Q: Which surface of the target, a bacterial protein containing an NrdR-like transcriptional repressor N-terminal domain, does this nanobody cover?

Target: MVCIQCGQNTQVFNSRPQKRFNKIWRRRRCTACKSVFTTVESALYDELWLIETHNKRLKPFSRDKLFLSIHSSLGHRKTATADAGALCDTIIKKLVPHVSGGKLKSSDIIKSTEVALNRFDKLASAHYRAHHS

Starting nanobody: QVQLVESGGGLVQPGGSLRLSCAASGFTIEYYEMSWVRQAPGEGFEWVSSIDIWDYVQDGDSAKGRFTTSRDDAKNTLYLQMSNLQPEDTGVYYCATSKYYGGGRRYDSWGQGTQVTVSS

A model of the two together, with the target as the first chain:
């Protein structure tokens, strides 16, 4: 990994695993300009998923689309944006067992989102169910 | 500029079919829930159907079993296939971008509408 400021070589001087999300956070220092920055090492599997929609069409998975879908149910919360971000990470992790051949059904996304919202905020779950019933 | 243009309306006999299209320009529909809304003469707006970013469709009572909503994100176009049309389906049909908030649906951008008339 090269320096984000000057493009020269960098060294990792600290690593922190985030086992819940299968990610590794690394602190890096440039050997030339001494800049310090953080990188996250994770699998790209969710970026490569295809969604089989209700109409049997295939569309690329998008974390941004999932975020917007969740955020719409959190309008009563002052922390809705941060909550939707954290819920996205949790839901993506829970969706992994539902992926077959790189494909995921939209019904599984809706169900996993409903379950996660119900555990987090029952009013948000009720809003989500009413929208997706 | 953001624009939605409906087409495909017309005069049809009871029991007939029509396919409405809504062409979007100035933005991509891929990231938005899209809705069909109609207004009969002298009436308020009635929600017909919505399709979310995952192609999950939610139908209003008037659409269930008769209308099929779809989207083609590559063509930036929303569709409404209507079948078994009846005189009470007469009205102006609009497409819109929408959001579902606090137990209700809000519409942000609207088209100009297309007239559907069902009459013998």
């Amino acid at each position: 990994m090269v320096c984000i400021q000057c493009g020269q070589n960098t060294q990792v001087f600290n690593s922190r695993p985030q086992k819940r999300f299968n990610k590794i956070w690394r602190r890096r220092r440039c050997t030339a300009c001494k800049s310090v920055f953080t990188t996250v090492e994770s699998a790209l599997y969710d970026e490569l998923w295809l969604i089989e929609t209700h109409n049997k069409r295939l569309k690329p998975f998008s974390r941004d689309k999932l975020f917007l879908s969740i955020h719409s149910s959190l309008g009563h919360r002052k922390t809705a944006t941060a909550d939707a971000g954290a819920l996205c990470d949790t839901i993506i992790k829970k969706l992994v067992p539902h992926v077959s051949g790189g494909k995921l059904k939209s019904s599984d996304i809706i169900k996993s989102t409903e379950v996660a919202l119900n555990r987090f905020d029952k009013l948000a779950s009720a809003h989500y169910r009413a929208h997706h019933s | 500029q953001v624009q939605l243009v409906e087409s495909g309306g017309g005069l049809v006999q009871p029991g007939g079919s029509l396919r409405l299209s809504c062409a979007a320009s100035g933005f991509t529909i891929e990231y938005y829930e899209m809705s069909w809304v109609r207004q009969a003469p002298g009436e308020g707006f009635e929600w017909v159907s919505s399709i979310d970013i995952w192609d999950y469709v939610q139908d209003g009572d008037s659409a269930k079993g008769r209308f099929t909503t779809s989207r083609d994100d590559a063509k930036n176009t929303l569709y409404l296939q209507m079948s078994n049309l009846q005189p009470e389906d007469t009205g102006v049909y609009y497409c819109a971008t929408s959001k579902y908030y606090g137990g209700g649906r809000r519409y942000d951008s609207w088209g100009q509408g297309t007239q559907v008339t069902v009459s013998s």

A: The modelled site is mostly helical, with some strand and loop residues. Structures and outcomes here all come from computation, not measurement. Numbering runs sequentially along each chain, without an antibody scheme.

Q: What is the verdict on tryptophan in place of the binder's Asp55, in CDR2?

A: Detrimental, by prediction. A small acid becomes a bulky aromatic, but neither the start nor the mutant has a reliable pose, so contacts cannot say why.

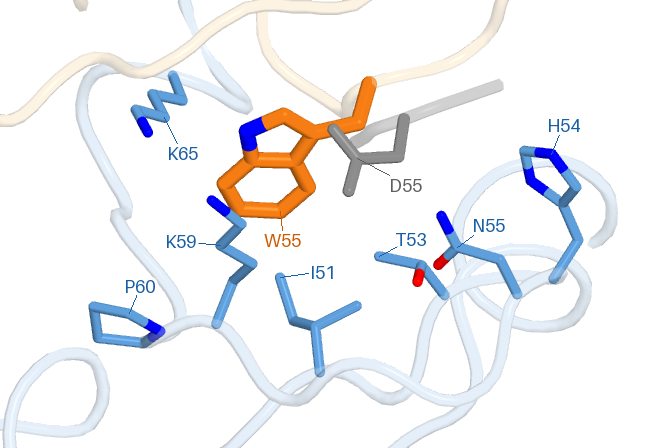
Tryptophan (orange) in place of Asp55 (gray), with target residues in blue, including Thr53, Asn55 and Lys59. Throughout, dashed lines are the polar contacts of just the one model drawn; the discussion ignores those that don't recur across predictions.

Q: Up, down or flat: where does phenylalanine in place of Glu30, in CDR1, send binding?

A: Down, in the model. The edit trades a negative charge for a hydrophobic ring, and the binder's placement stays uncertain.

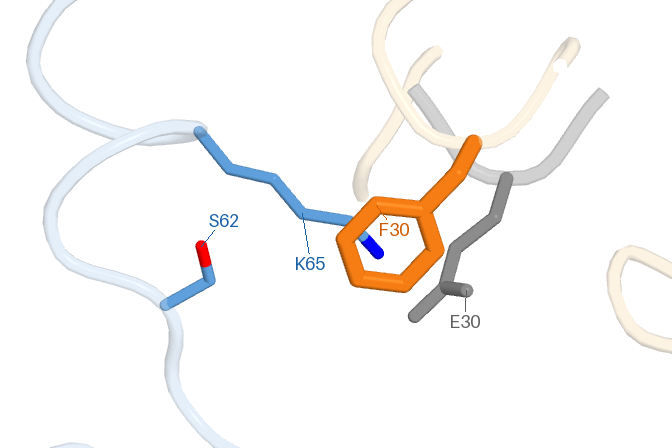
Phenylalanine in place of Glu30, with target Ser62 and Lys65.

Q: How does histidine in place of Asp55 stack up against the start?

A: It is predicted to fall behind. This smaller ring also removes the charge, again with no dependable contacts to interpret.

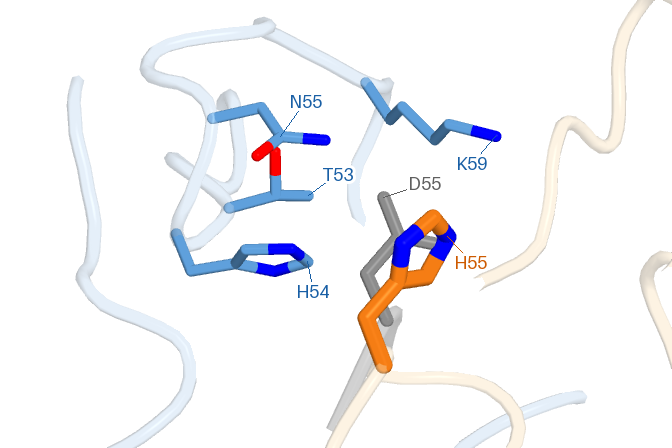
Histidine in place of Asp55, with target Thr53, His54, Asn55 and Lys59.

Q: Does serine in place of Asp55, with methionine in place of CDR3's Tyr101, build on the start or undermine it?

A: The pair undermines predicted binding. No clear pose emerges, and neither edit can be blamed alone.

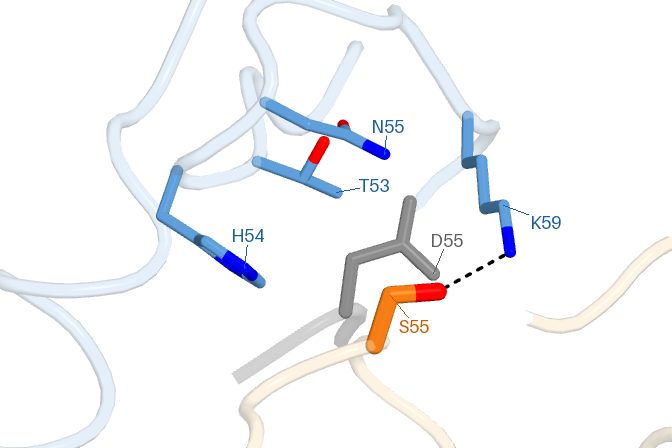
Serine in place of Asp55, with target Thr53, His54, Asn55 and Lys59.

Q: Suppose glutamine goes in place of Ile53, in CDR2. What happens?

A: Binding is expected to improve. The nanobody now takes a credible pose, with Gln53 against target Lys65 and Ser69. An amide plausibly suits these polar neighbours better than a hydrocarbon does. This becomes the best design so far.

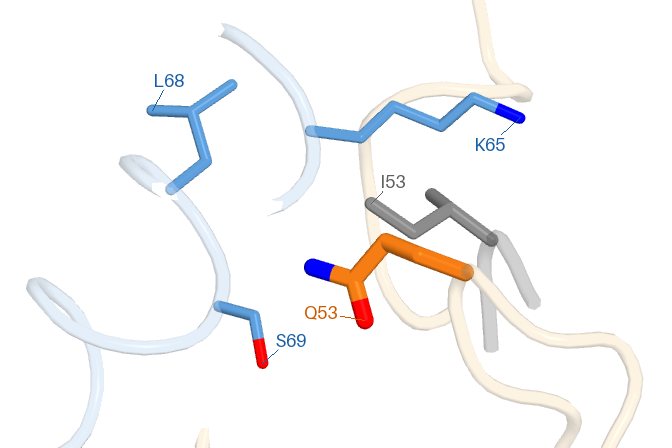
Glutamine in place of Ile53, with target Lys65, Leu68 and Ser69.

Q: And the verdict on glutamate in place of neighbouring Trp54?

A: Highly detrimental, by prediction. Trp54 nestles among target Ile51, Lys65, Leu66, Ile109 and Ile110, while the mutant has no settled pose. A carboxylate probably cannot replace a broad ring on this largely hydrophobic patch.

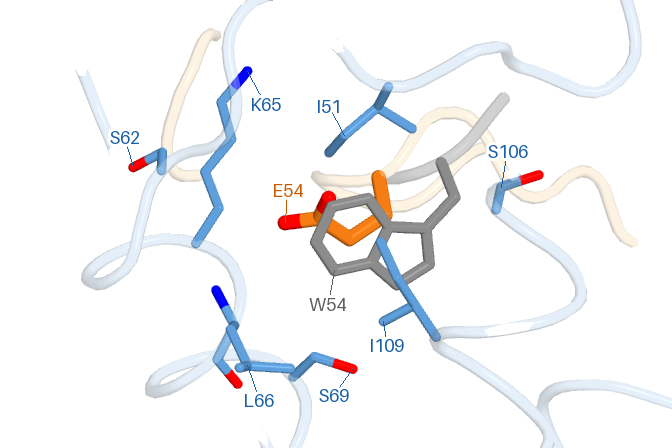
Glutamate in place of Trp54, with target Ile51, Lys65, Leu66 and Ile109.

Q: Up, down or flat for leucine in place of Tyr100, in CDR3?

A: Flat, as modelled. Tyrosine touches target Ala130 and His131; leucine keeps only His131, apparently at little cost. Tyrosine stays.

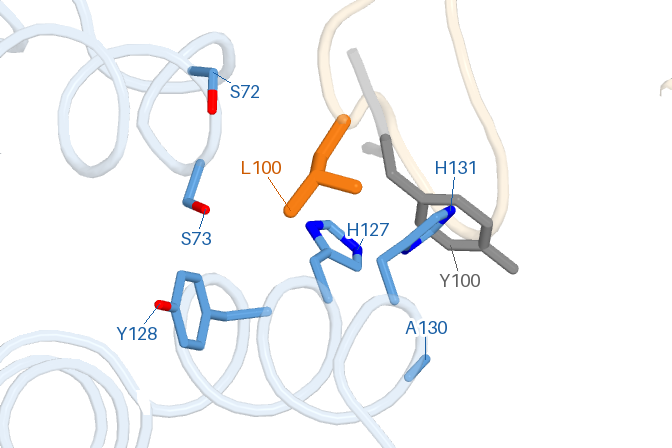
Leucine in place of Tyr100, with target Ala130 and His131.

Q: How does isoleucine in place of Asp55 compare with the best design so far?

A: It is predicted to trail far behind. Asp55 rests against target Thr53 and forms a salt bridge with Lys59. Isoleucine cannot pair with that charge, which may explain why the pose becomes uncertain.

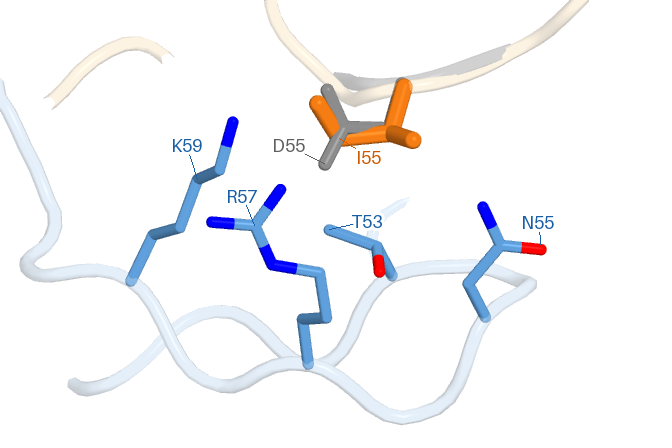
Isoleucine in place of Asp55, overlaid on the earlier pose, with target Thr53, Arg57 and Lys59.

Q: Does arginine in place of Tyr31, in CDR1, help or hinder?

A: It hinders predicted binding. Tyr31 lies against target Lys65 and Leu68, and the mutant cannot be placed reliably. Arginine loses the ring's packing surface and may repel that lysine.

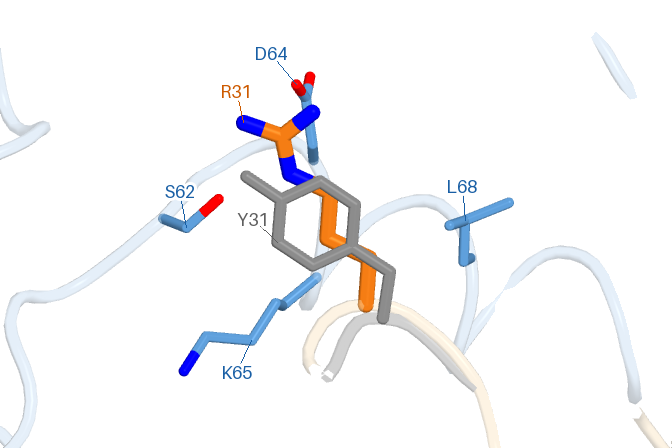
Arginine in place of Tyr31, with target Asp64, Lys65 and Leu68.

Q: Suppose asparagine goes in place of Asp55?

A: Binding is expected to weaken greatly, and the pose is again unresolved. Asparagine nearly matches aspartate in shape but is neutral, suggesting that the charge facing target Lys59 is what matters.

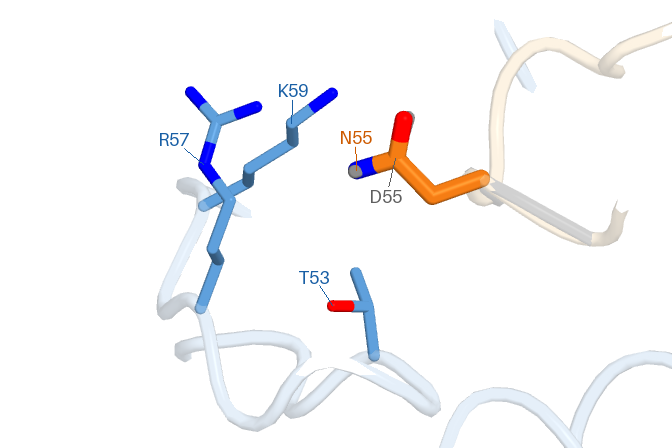
Asparagine in place of Asp55, overlaid on the earlier pose, with target Thr53, Arg57 and Lys59.

Q: What is the verdict on threonine in place of CDR2's Gln58, together with serine in place of CDR3's Gly102?

A: Beneficial, by prediction, and both carry forward. Like glutamine, Thr58 touches target His131 and hydrogen-bonds to its backbone. Position 102 goes from grazing target His127 to grazing His76. Elsewhere, binder Asp52 meets target His132, while binder Trp54 and Tyr100 gain backbone hydrogen bonds with target His54 and Gly75, respectively. The loops may be seated better, though neither edit earns the credit alone.

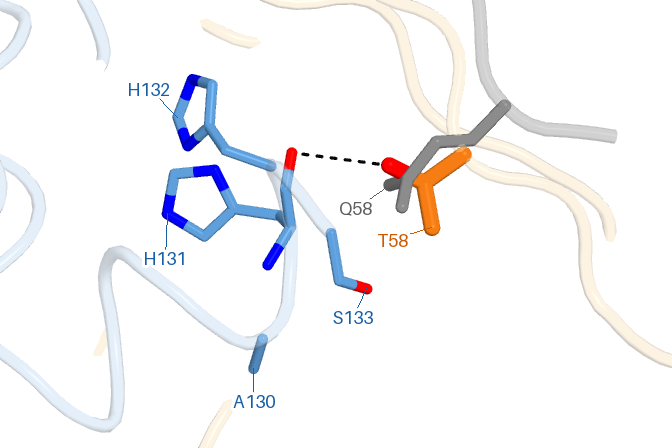
Threonine in place of Gln58, with target Ala130, His131 and His132.

Q: Up, down or flat for proline in place of Thr58?

A: Flat, in the model. Proline only brushes target His131, losing the hydrogen bond. Binder Asp52, Asp55 and Tyr100 lose links to target His132, Asn55 and Gly75, respectively, while Tyr100 gains His132. The contacts do not explain so little change. Threonine stays.

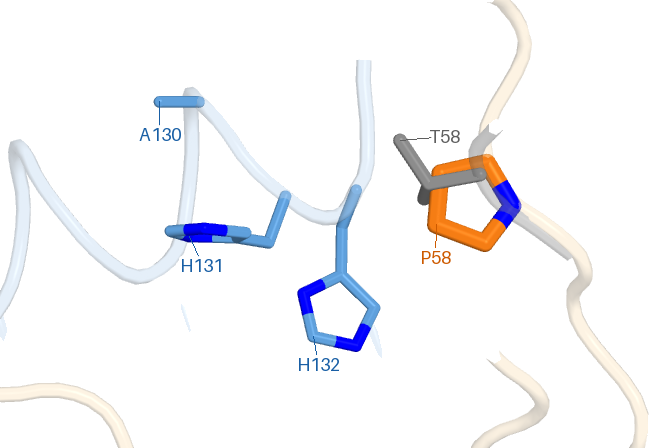
Proline in place of Thr58, with target Ala130, His131 and His132.

Q: How does leucine in place of Tyr32, in CDR1, stack up?

A: Far behind the best design so far, by prediction. Tyr32 leans on target Leu68, and the mutant lacks a trustworthy pose. Leucine is hydrophobic too, so the ring's shape may matter, perhaps in supporting the binder's loops.

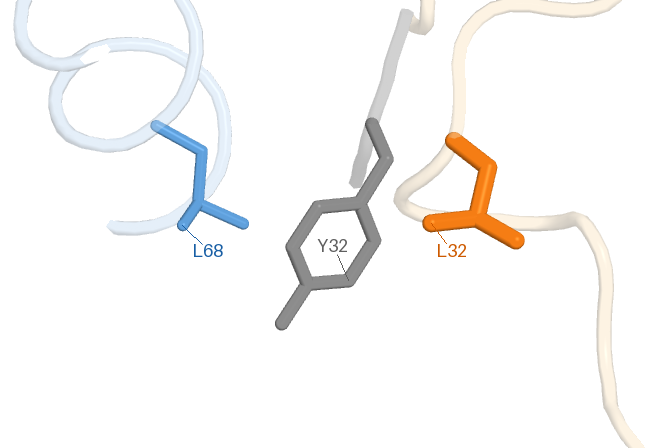
Leucine in place of Tyr32, with target Leu68.

Q: Does glutamine in place of Glu30 build on the design or undermine it?

A: It undermines modelled binding. Glutamine still lies against target Lys65, but a hydrogen bond replaces the salt bridge, probably a poorer match for a positive charge. Binder Trp54 also trades target His54, Ser106 and Ile110 for Phe61.

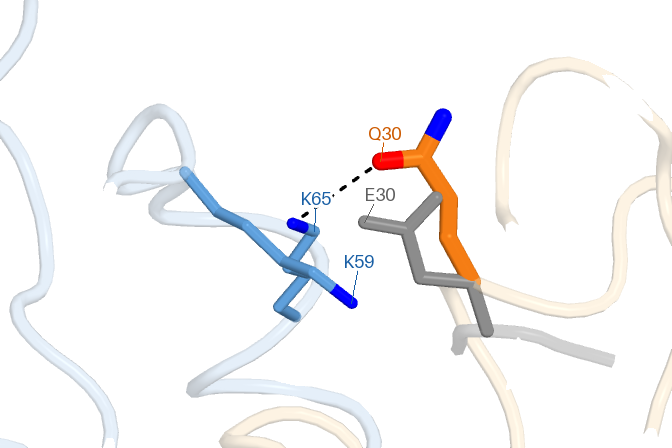
Glutamine in place of Glu30, with target Lys59 and Lys65.

Q: Suppose isoleucine goes in place of Gly103, in CDR3?

A: Binding is expected to improve greatly, and the edit is kept. Glycine makes no lasting contact, whereas isoleucine reaches target Ala126 and His127, plausibly covering unused helix surface. Binder Trp54 gains target Ile51 and Phe61 but loses its backbone bond to His54, and binder Asp55 adds packing against target Lys59. Binder Gln53 leaves target Ser69 and binder Tyr32 leaves target Leu68, so those contacts seem dispensable.

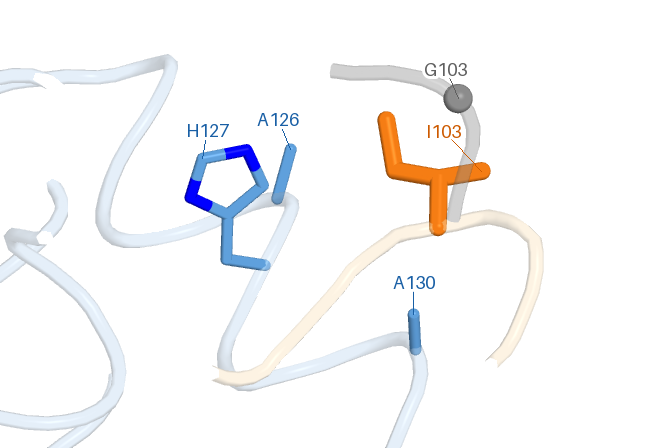
Isoleucine in place of Gly103, the old binder overlaid on the new pose, with target Ala126, His127 and Ala130.

Q: What is the verdict on leucine in place of Tyr100 in this setting?

A: Neutral, by prediction. Tyrosine now meets target His71, Ser72 and Gly75; leucine keeps Ser72 and Gly75. The ring again seems optional, though tyrosine is retained.

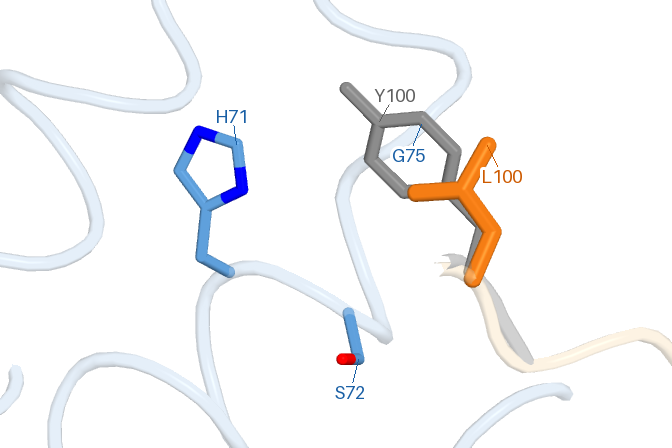
Leucine in place of Tyr100, with target His71, Ser72 and Gly75.

Q: Which design is best overall?

A: The one carrying Gln53, Thr58, Ser102 and Ile103. It is predicted to bind far better than the start, with a confidently modelled interface.

Its sequence: QVQLVESGGGLVQPGGSLRLSCAASGFTIEYYEMSWVRQAPGEGFEWVSSIDQWDYVTDGDSAKGRFTTSRDDAKNTLYLQMSNLQPEDTGVYYCATSKYYSIGRRYDSWGQGTQVTVSS

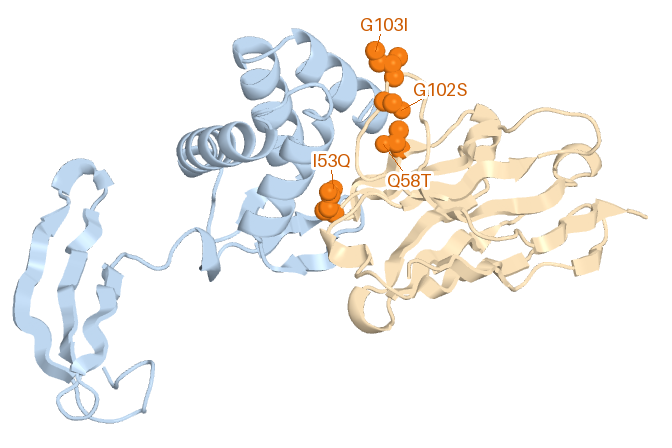
The whole final complex, target pale blue and binder pale orange, with side chains that differ from the start as orange spheres.

Q: What does this target want from a binder?

A: The predictions favor acids facing its lysines: binder Asp55 at target Lys59, which framework Asp73 also pairs with, and binder Glu30 at target Lys65. They favor tryptophan at binder position 54, on the target's patch around Ile51, Phe61, Leu66 and Ile109, with polar glutamine beside it at 53 and tyrosines at 31 and 32.

In CDR3, they favor hydrophobic Ile103 against target Ala126 and His127, while binder Tyr101 spans target Ser72, Tyr128 and nearby histidines. The binder's Thr58 and Ser102 are supported only as a pair, and it tolerates proline at 58 or leucine at 100.

They argue against neutralizing Glu30 or Asp55, even with a similarly shaped amide, putting a charge in place of Trp54 or Tyr31, or giving up the ring of Tyr32.